We begin with a 64-residue minibinder that lays two helices against the bacterial regulatory protein RecX.

Here is the target: MPETSLRNKALDFLGRREHSVKELRNKISKYSDNSEEVEEVISELIKNNLLSDERYAQALIQQKYQSGYGPNHIEMYLREKGIEHELFNLHSDEFDWVESCKDLAKKKLRSKLLEGKEKEKILRFLSYRGFNYEIIKSALNDLD

And here is the starting design: SEEHRLLMKIAARSSRLLRRLEARVPAAIASSSSTEEFIERGERWVSKTSRDLQSARELADRAQ

Here is the predicted structure of the unmutated complex.
Amino acid sequence: MPETSLRNKALDFLGRREHSVKELRNKISKYSDNSEEVEEVISELIKNNLLSDERYAQALIQQKYQSGYGPNHIEMYLREKGIEHELFNLHSDEFDWVESCKDLAKKKLRSKLLEGKEKEKILRFLSYRGFNYEIIKSALNDLD
Amino acid sequence: SEEHRLLMKIAARSSRLLRRLEARVPAAIASSSSTEEFIERGERWVSKTSRDLQSARELADRAQ
């Protein structure tokens, strides 16, 4: 097969989905020994608005929020993807973390009573989903 | 060209996102619980996504 340019490899990744700058850099670095070439491709994609950490973060936060993930999970995921803290605000009033946590707890609990081992299971599950103790406490008090 | 094809794929991705976002803003306005700040952020997201789509299409046209 003819060798695909580094730029076209990057465009192929972006055609599948959005990427963070860090994520795309890491992927295309596998196809070039020249770090300057990699950075030139990344800079061009940013300049042409084909690659954007702000856009990536906004879409990811909405997807994770709608999927029932809490702020600790989302923040950790974004930081691992190299998204700067200044590009997102999880304390915005567009997010109702207590309600989101409560909805998830209801689904997990179904018709069972919130006591004993069942309560322990739900606490671990909600913590794993990235909700902190204050959010979980408020959400579970609302169930009662 | 291969570049043109790849840029059209990016444009298609952006177009699908734009359609989803365009549906969300009217739904948020219709909800009595939505704040003015929430609606403004949604409108900005629609506007940015529209510019992203236009940029990808323009680049694809130049790559033909």

All structures and binding effects here are computed rather than measured, and may be mistaken.

On the binder's first helix, Leu6, Leu7 and Ile10 cover a hydrophobic patch formed by target Leu11, Leu14 and Leu50. Beside them, Glu3 and Arg13 form salt bridges with target Arg7 and Glu18, respectively. On the second helix, Arg41 pairs with target Glu94, Trp45 rests against target Gln58, and Asp52 pairs with target Arg55. Each step starts from the best design so far, which we call the parent sequence.

## Step 1: L6I and R41Q

Predicted engagement of the target by the L6I, R41Q variant wanes sharply. Ile6 keeps leucine's contacts with target Asn8 and Leu11 but loses Asp12. Gln41 hydrogen-bonds to target Gln58, giving up arginine's hydrogen bond to Ser92 and salt bridge with Glu94. Either substitution could be responsible, and we keep neither.

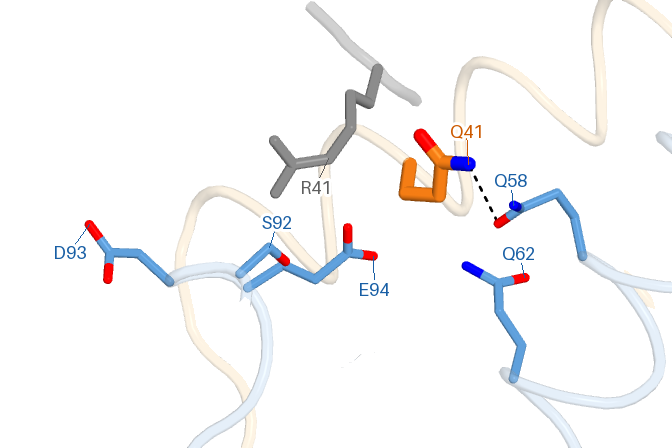
R41Q is shown with the old side chain in gray, the new in orange, and target residues including Gln58, Ser92 and Glu94 in blue. In every panel, a dashed line is a polar contact in that particular model; the text goes by what most predictions agree on, which may be fewer bonds.

## Step 2: W45R

The W45R substitution enhances predicted affinity for the target. Tryptophan lies against target Gln58, Ala59 and Gln62; arginine keeps the Gln58 contact and adds a salt bridge with Glu94. A complementary charge seems more useful here than a broad aromatic ring. W45R enters the parent sequence.

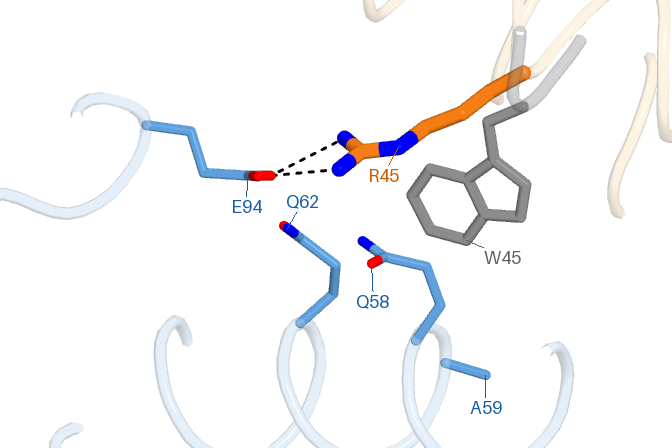
W45R appears with target Gln58, Ala59, Gln62 and Glu94.

## Step 3: L59V

Our model estimates that L59V diminishes binding. Leucine touches target Asn48 and Leu50, whereas the shorter valine reaches only Asn48. Binder Ile10 also loses target Leu50, so poorer coverage of the hydrophobic patch is a likely cause. Leu59 stays.

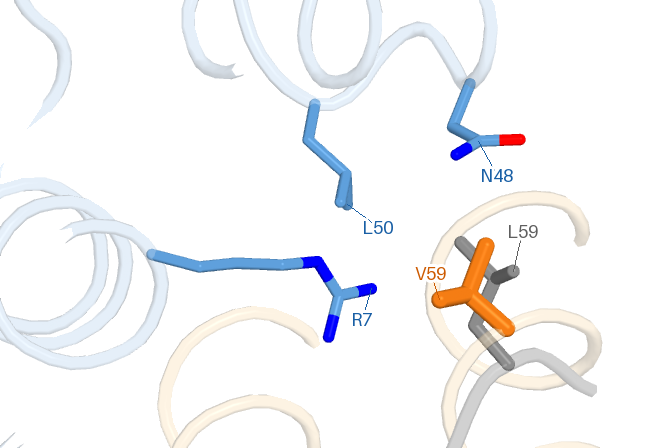
L59V appears with target Arg7, Asn48 and Leu50.

## Step 4: K9L and R41Y

With K9L and R41Y together, modelled engagement falls steeply. In the parent sequence, Lys9 pairs with target Asp12, and Arg41 with target Asp93 and Glu94. The variant cannot be placed reliably, so we have no new contacts to inspect. Removing two positive charges plausibly hurts, though we cannot separate their effects. Both substitutions are dropped.

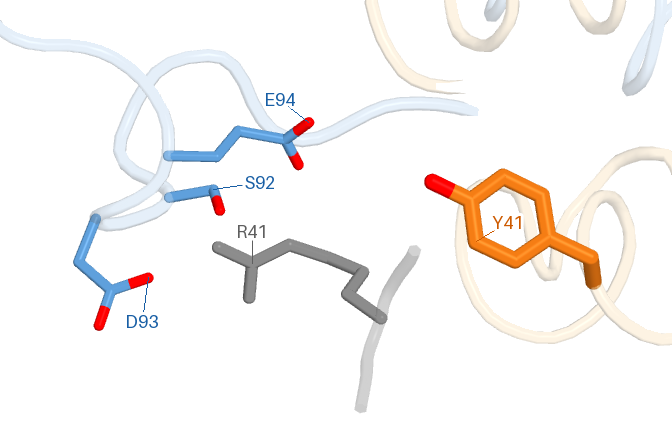
R41Y is overlaid on the parent's pose, with target Ser92, Asp93 and Glu94.

## Step 5: R45D

The R45D substitution is predicted to reduce affinity. The salt bridge with target Glu94 disappears, and aspartate only grazes target Gln58 and Gln62. It is probably too short, and its charge cannot complement glutamate. We keep Arg45.

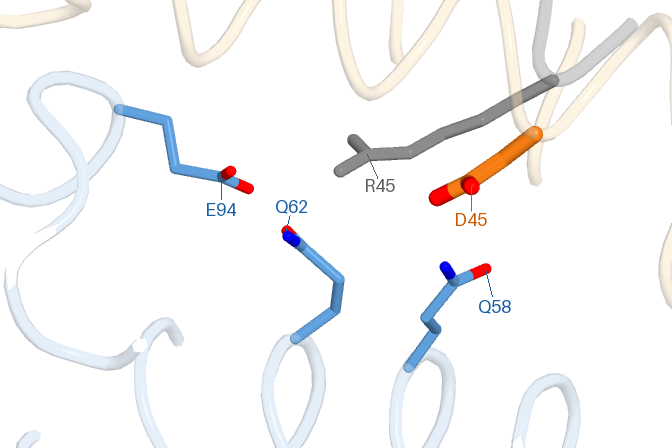
R45D appears with target Gln58, Gln62 and Glu94.

## Step 6: L6Y

By our model's estimate, L6Y greatly diminishes binding. Leucine fits against target Asn8, Leu11 and Asp12, while the tyrosine variant has no trustworthy placement. The larger ring may simply not fit against this target helix. Leu6 stays.

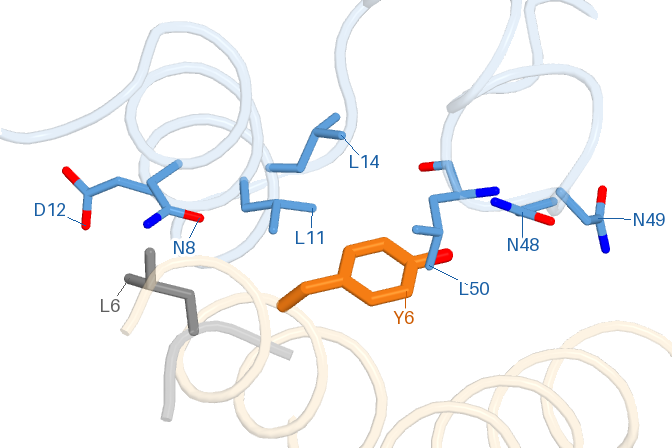
L6Y is overlaid on the parent's pose, with target residues including Asn8, Leu11 and Asp12.

## Step 7: R13S and R45K

Computed engagement by the R13S, R45K variant weakens dramatically. Arg13 hydrogen-bonds to the backbone of target Leu14, lies along Arg17 and pairs with Glu18. Serine makes no lasting contact, and the binder shifts. Lys45 preserves the contacts with target Gln58 and Glu94, so suspicion falls on R13S, although this pair cannot establish that. Neither is kept.

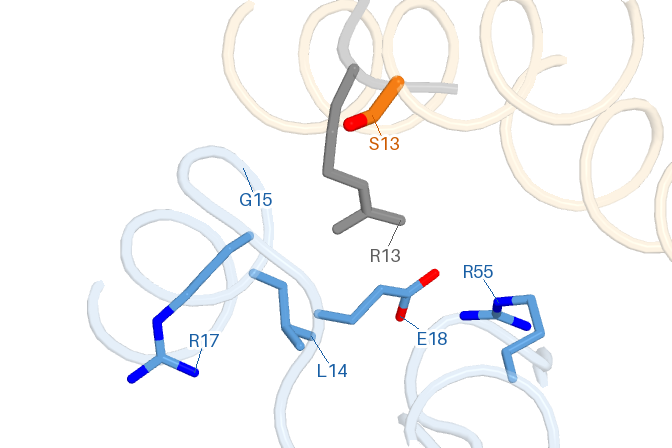
R13S appears with target residues including Leu14, Arg17 and Glu18.

## Step 8: I10L

The I10L substitution lowers expected affinity. Isoleucine touches target Leu11, Leu14 and Leu50; leucine misses Leu11, and binder Leu7 also loses target Leu50. The side chains are the same size, which suggests that branching matters on this patch. Ile10 stays.

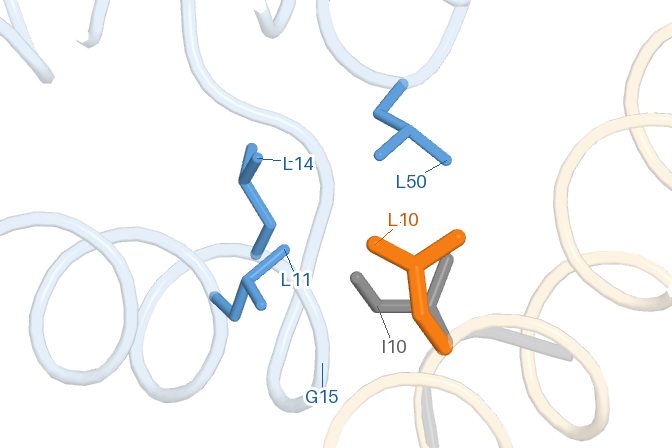
I10L appears with target Leu11, Leu14, Gly15 and Leu50.

## Step 9: D52S

Our model estimates that D52S leaves binding about the same. Aspartate's salt bridge with target Arg55 becomes a hydrogen bond, and serine also bonds to the backbone of target Asn49, a residue aspartate already engages. These polar contacts may compensate for the missing charge. With no clear gain, the parent sequence keeps Asp52.

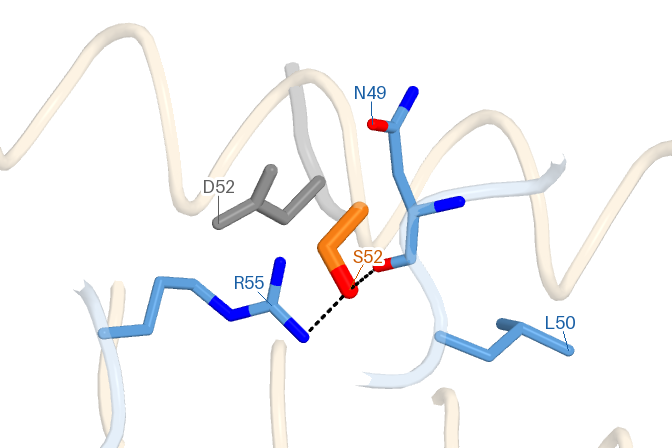
D52S appears with target Asn49, Leu50 and Arg55.

## Step 10: E3R

Predicted engagement by the E3R variant drops sharply. Glu3 forms a salt bridge with target Arg7, and with arginine no dependable complex emerges. Turning attraction into repulsion could contribute. We keep Glu3.

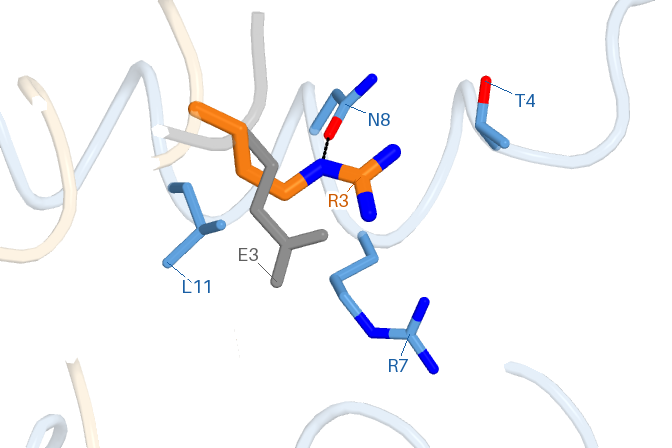
E3R appears with target Thr4, Arg7, Asn8 and Leu11.

## Step 11: E3D

The E3D substitution greatly reduces computed affinity. Aspartate retains the charge that pairs with target Arg7 but is one carbon shorter, and again the binder's position is uncertain. Taken with E3R, this suggests the site needs glutamate's reach, or its greater helix propensity, as well as its charge. Glu3 stays.

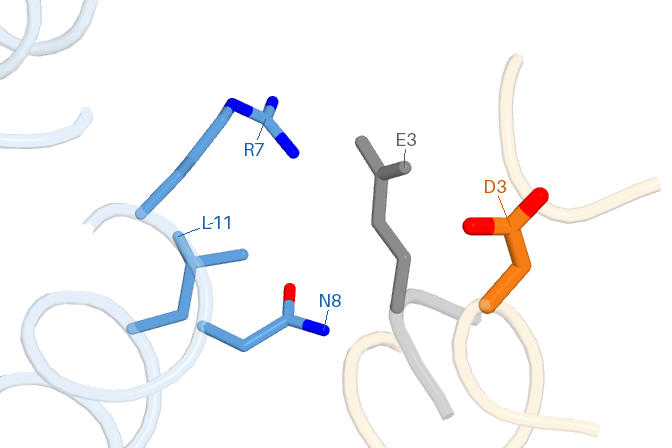
E3D is overlaid on the parent's pose, with target Arg7, Asn8 and Leu11.

## Step 12: K9Y

Our model has K9Y weakening binding severely. Lysine lies over target Gly15 and pairs with Asp12, despite the target's positive Arg16 nearby. The tyrosine variant yields no convincing arrangement, so we can only infer that a slender, positive side chain suits this spot better than a neutral ring. We keep Lys9.

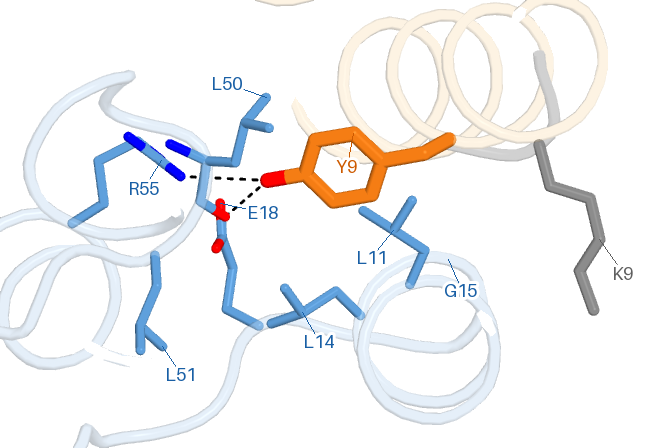
K9Y appears with target residues including Leu11, Leu14, Gly15 and Glu18.

## Step 13: K48Y

Modelled engagement by the K48Y variant wanes. Tyrosine trades lysine's salt bridge with target Glu54 for a hydrogen bond, and leans on target Glu54 and Arg55. Elsewhere, binder Arg13 loses its salt bridge with target Glu18. The added packing apparently cannot repay these losses, and Lys48 stays.

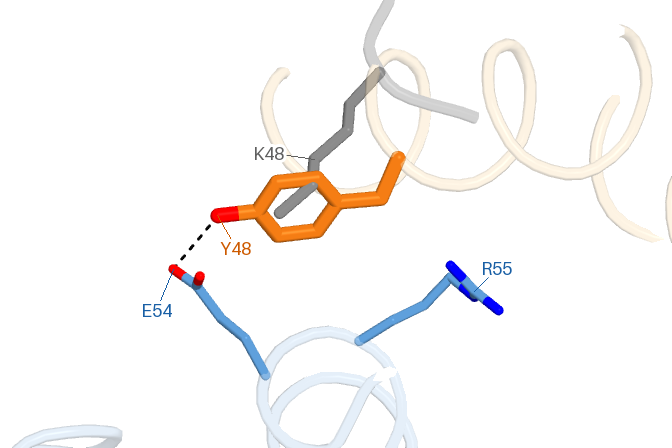
K48Y appears with target Glu54 and Arg55.

## Step 14: P26A and F38R

Together, the P26A and F38R substitutions enhance predicted affinity. Phe38 rests on target Glu94, whereas Arg38 hydrogen-bonds to the backbone of target Asp93, bringing another positive charge to this acidic loop. Binder position 26 has no persistent target contact either way, but replacing proline could steady the helix. Either or both may help, and both enter the parent sequence.

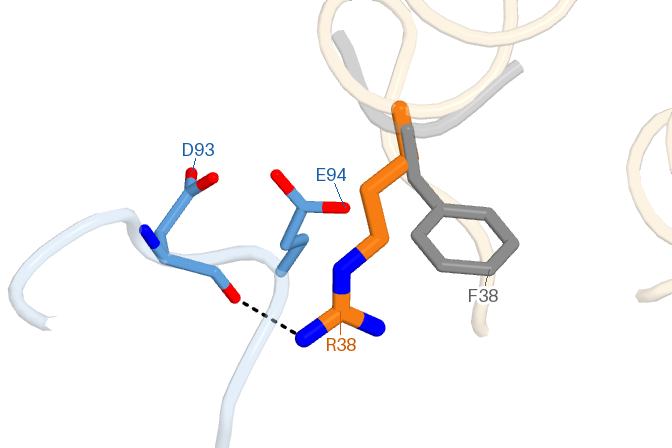
F38R appears with target Asp93 and Glu94.

## Step 15: S14F

Our model estimates that S14F boosts binding. Serine makes no stable contact, but phenylalanine reaches target Leu50 and Arg55, and binder Leu17 now meets Arg55 too. The ring probably extends the hydrophobic interface onto previously underused surface. We carry S14F forward.

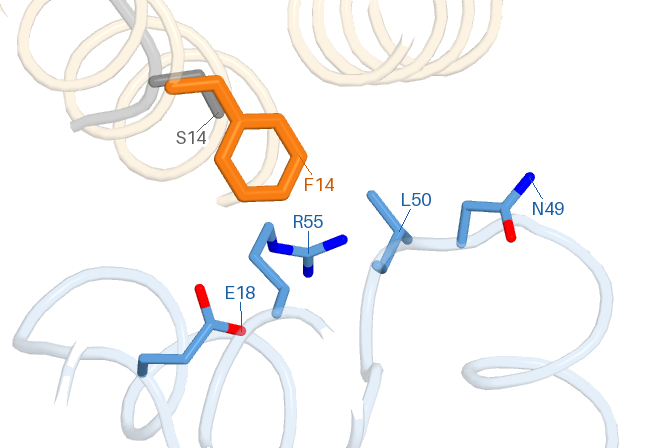
S14F appears with target Glu18, Asn49, Leu50 and Arg55.

## Step 16: R45K

Predicted engagement by the R45K variant persists essentially unchanged. Lysine keeps the salt bridge with target Glu94 while losing arginine's packing and hydrogen bond with target Gln58. Charge thus seems to be what counts here, which also points to R13S as the likelier problem in step 7. The parent sequence retains Arg45.

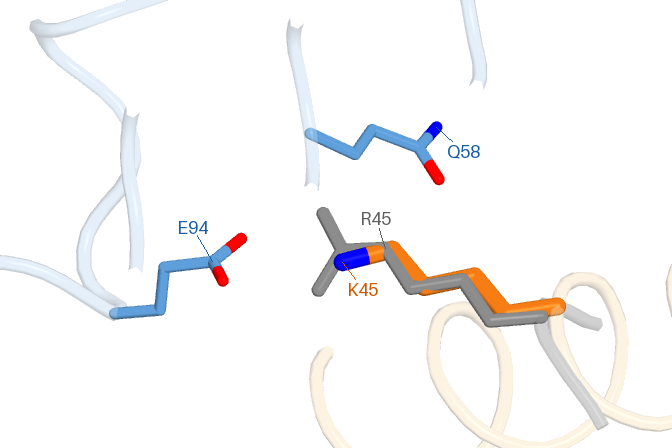
R45K appears with target Gln58 and Glu94.

## What RecX asks of a binder

Our best design carries S14F, P26A, F38R and W45R, and is predicted to bind far better than the start, with a confidently modelled interface.

Here is its sequence: SEEHRLLMKIAARFSRLLRRLEARVAAAIASSSSTEERIERGERRVSKTSRDLQSARELADRAQ

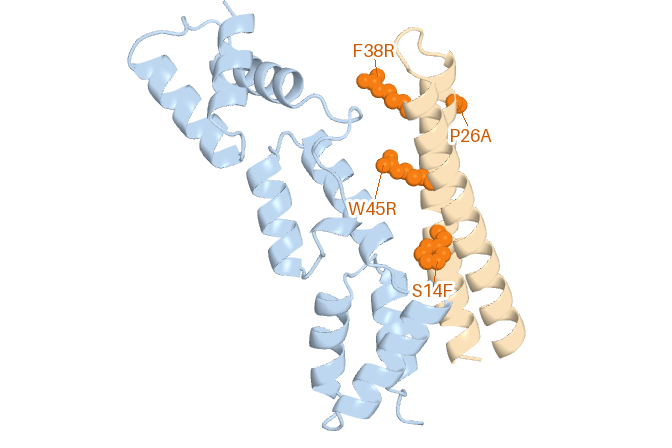
The whole final complex shows the target in pale blue, the binder in pale orange, and the side chains that differ from the start as orange spheres.

The predictions favor closely fitted hydrophobic side chains over target Leu11, Leu14 and Leu50: leucines at binder positions 6, 7 and 59, isoleucine at 10 and phenylalanine at 14. Around them, they favor binder Glu3, Lys9 and probably Arg13, paired with target Arg7, Asp12 and Glu18.

Facing target Asp93 and Glu94, they favor positive charge: arginine or lysine at binder position 45, and perhaps arginine at 38 and 41, although those two were only changed alongside other positions. Position 52 accepts aspartate or serine opposite target Arg55.

The predictions argue against tyrosine at binder positions 6, 9 or 48, and against reversing the charge at 3 or 45. They also caution us about conservative substitutions, since E3D, I10L and L59V all preserve the type of side chain and still lower predicted affinity.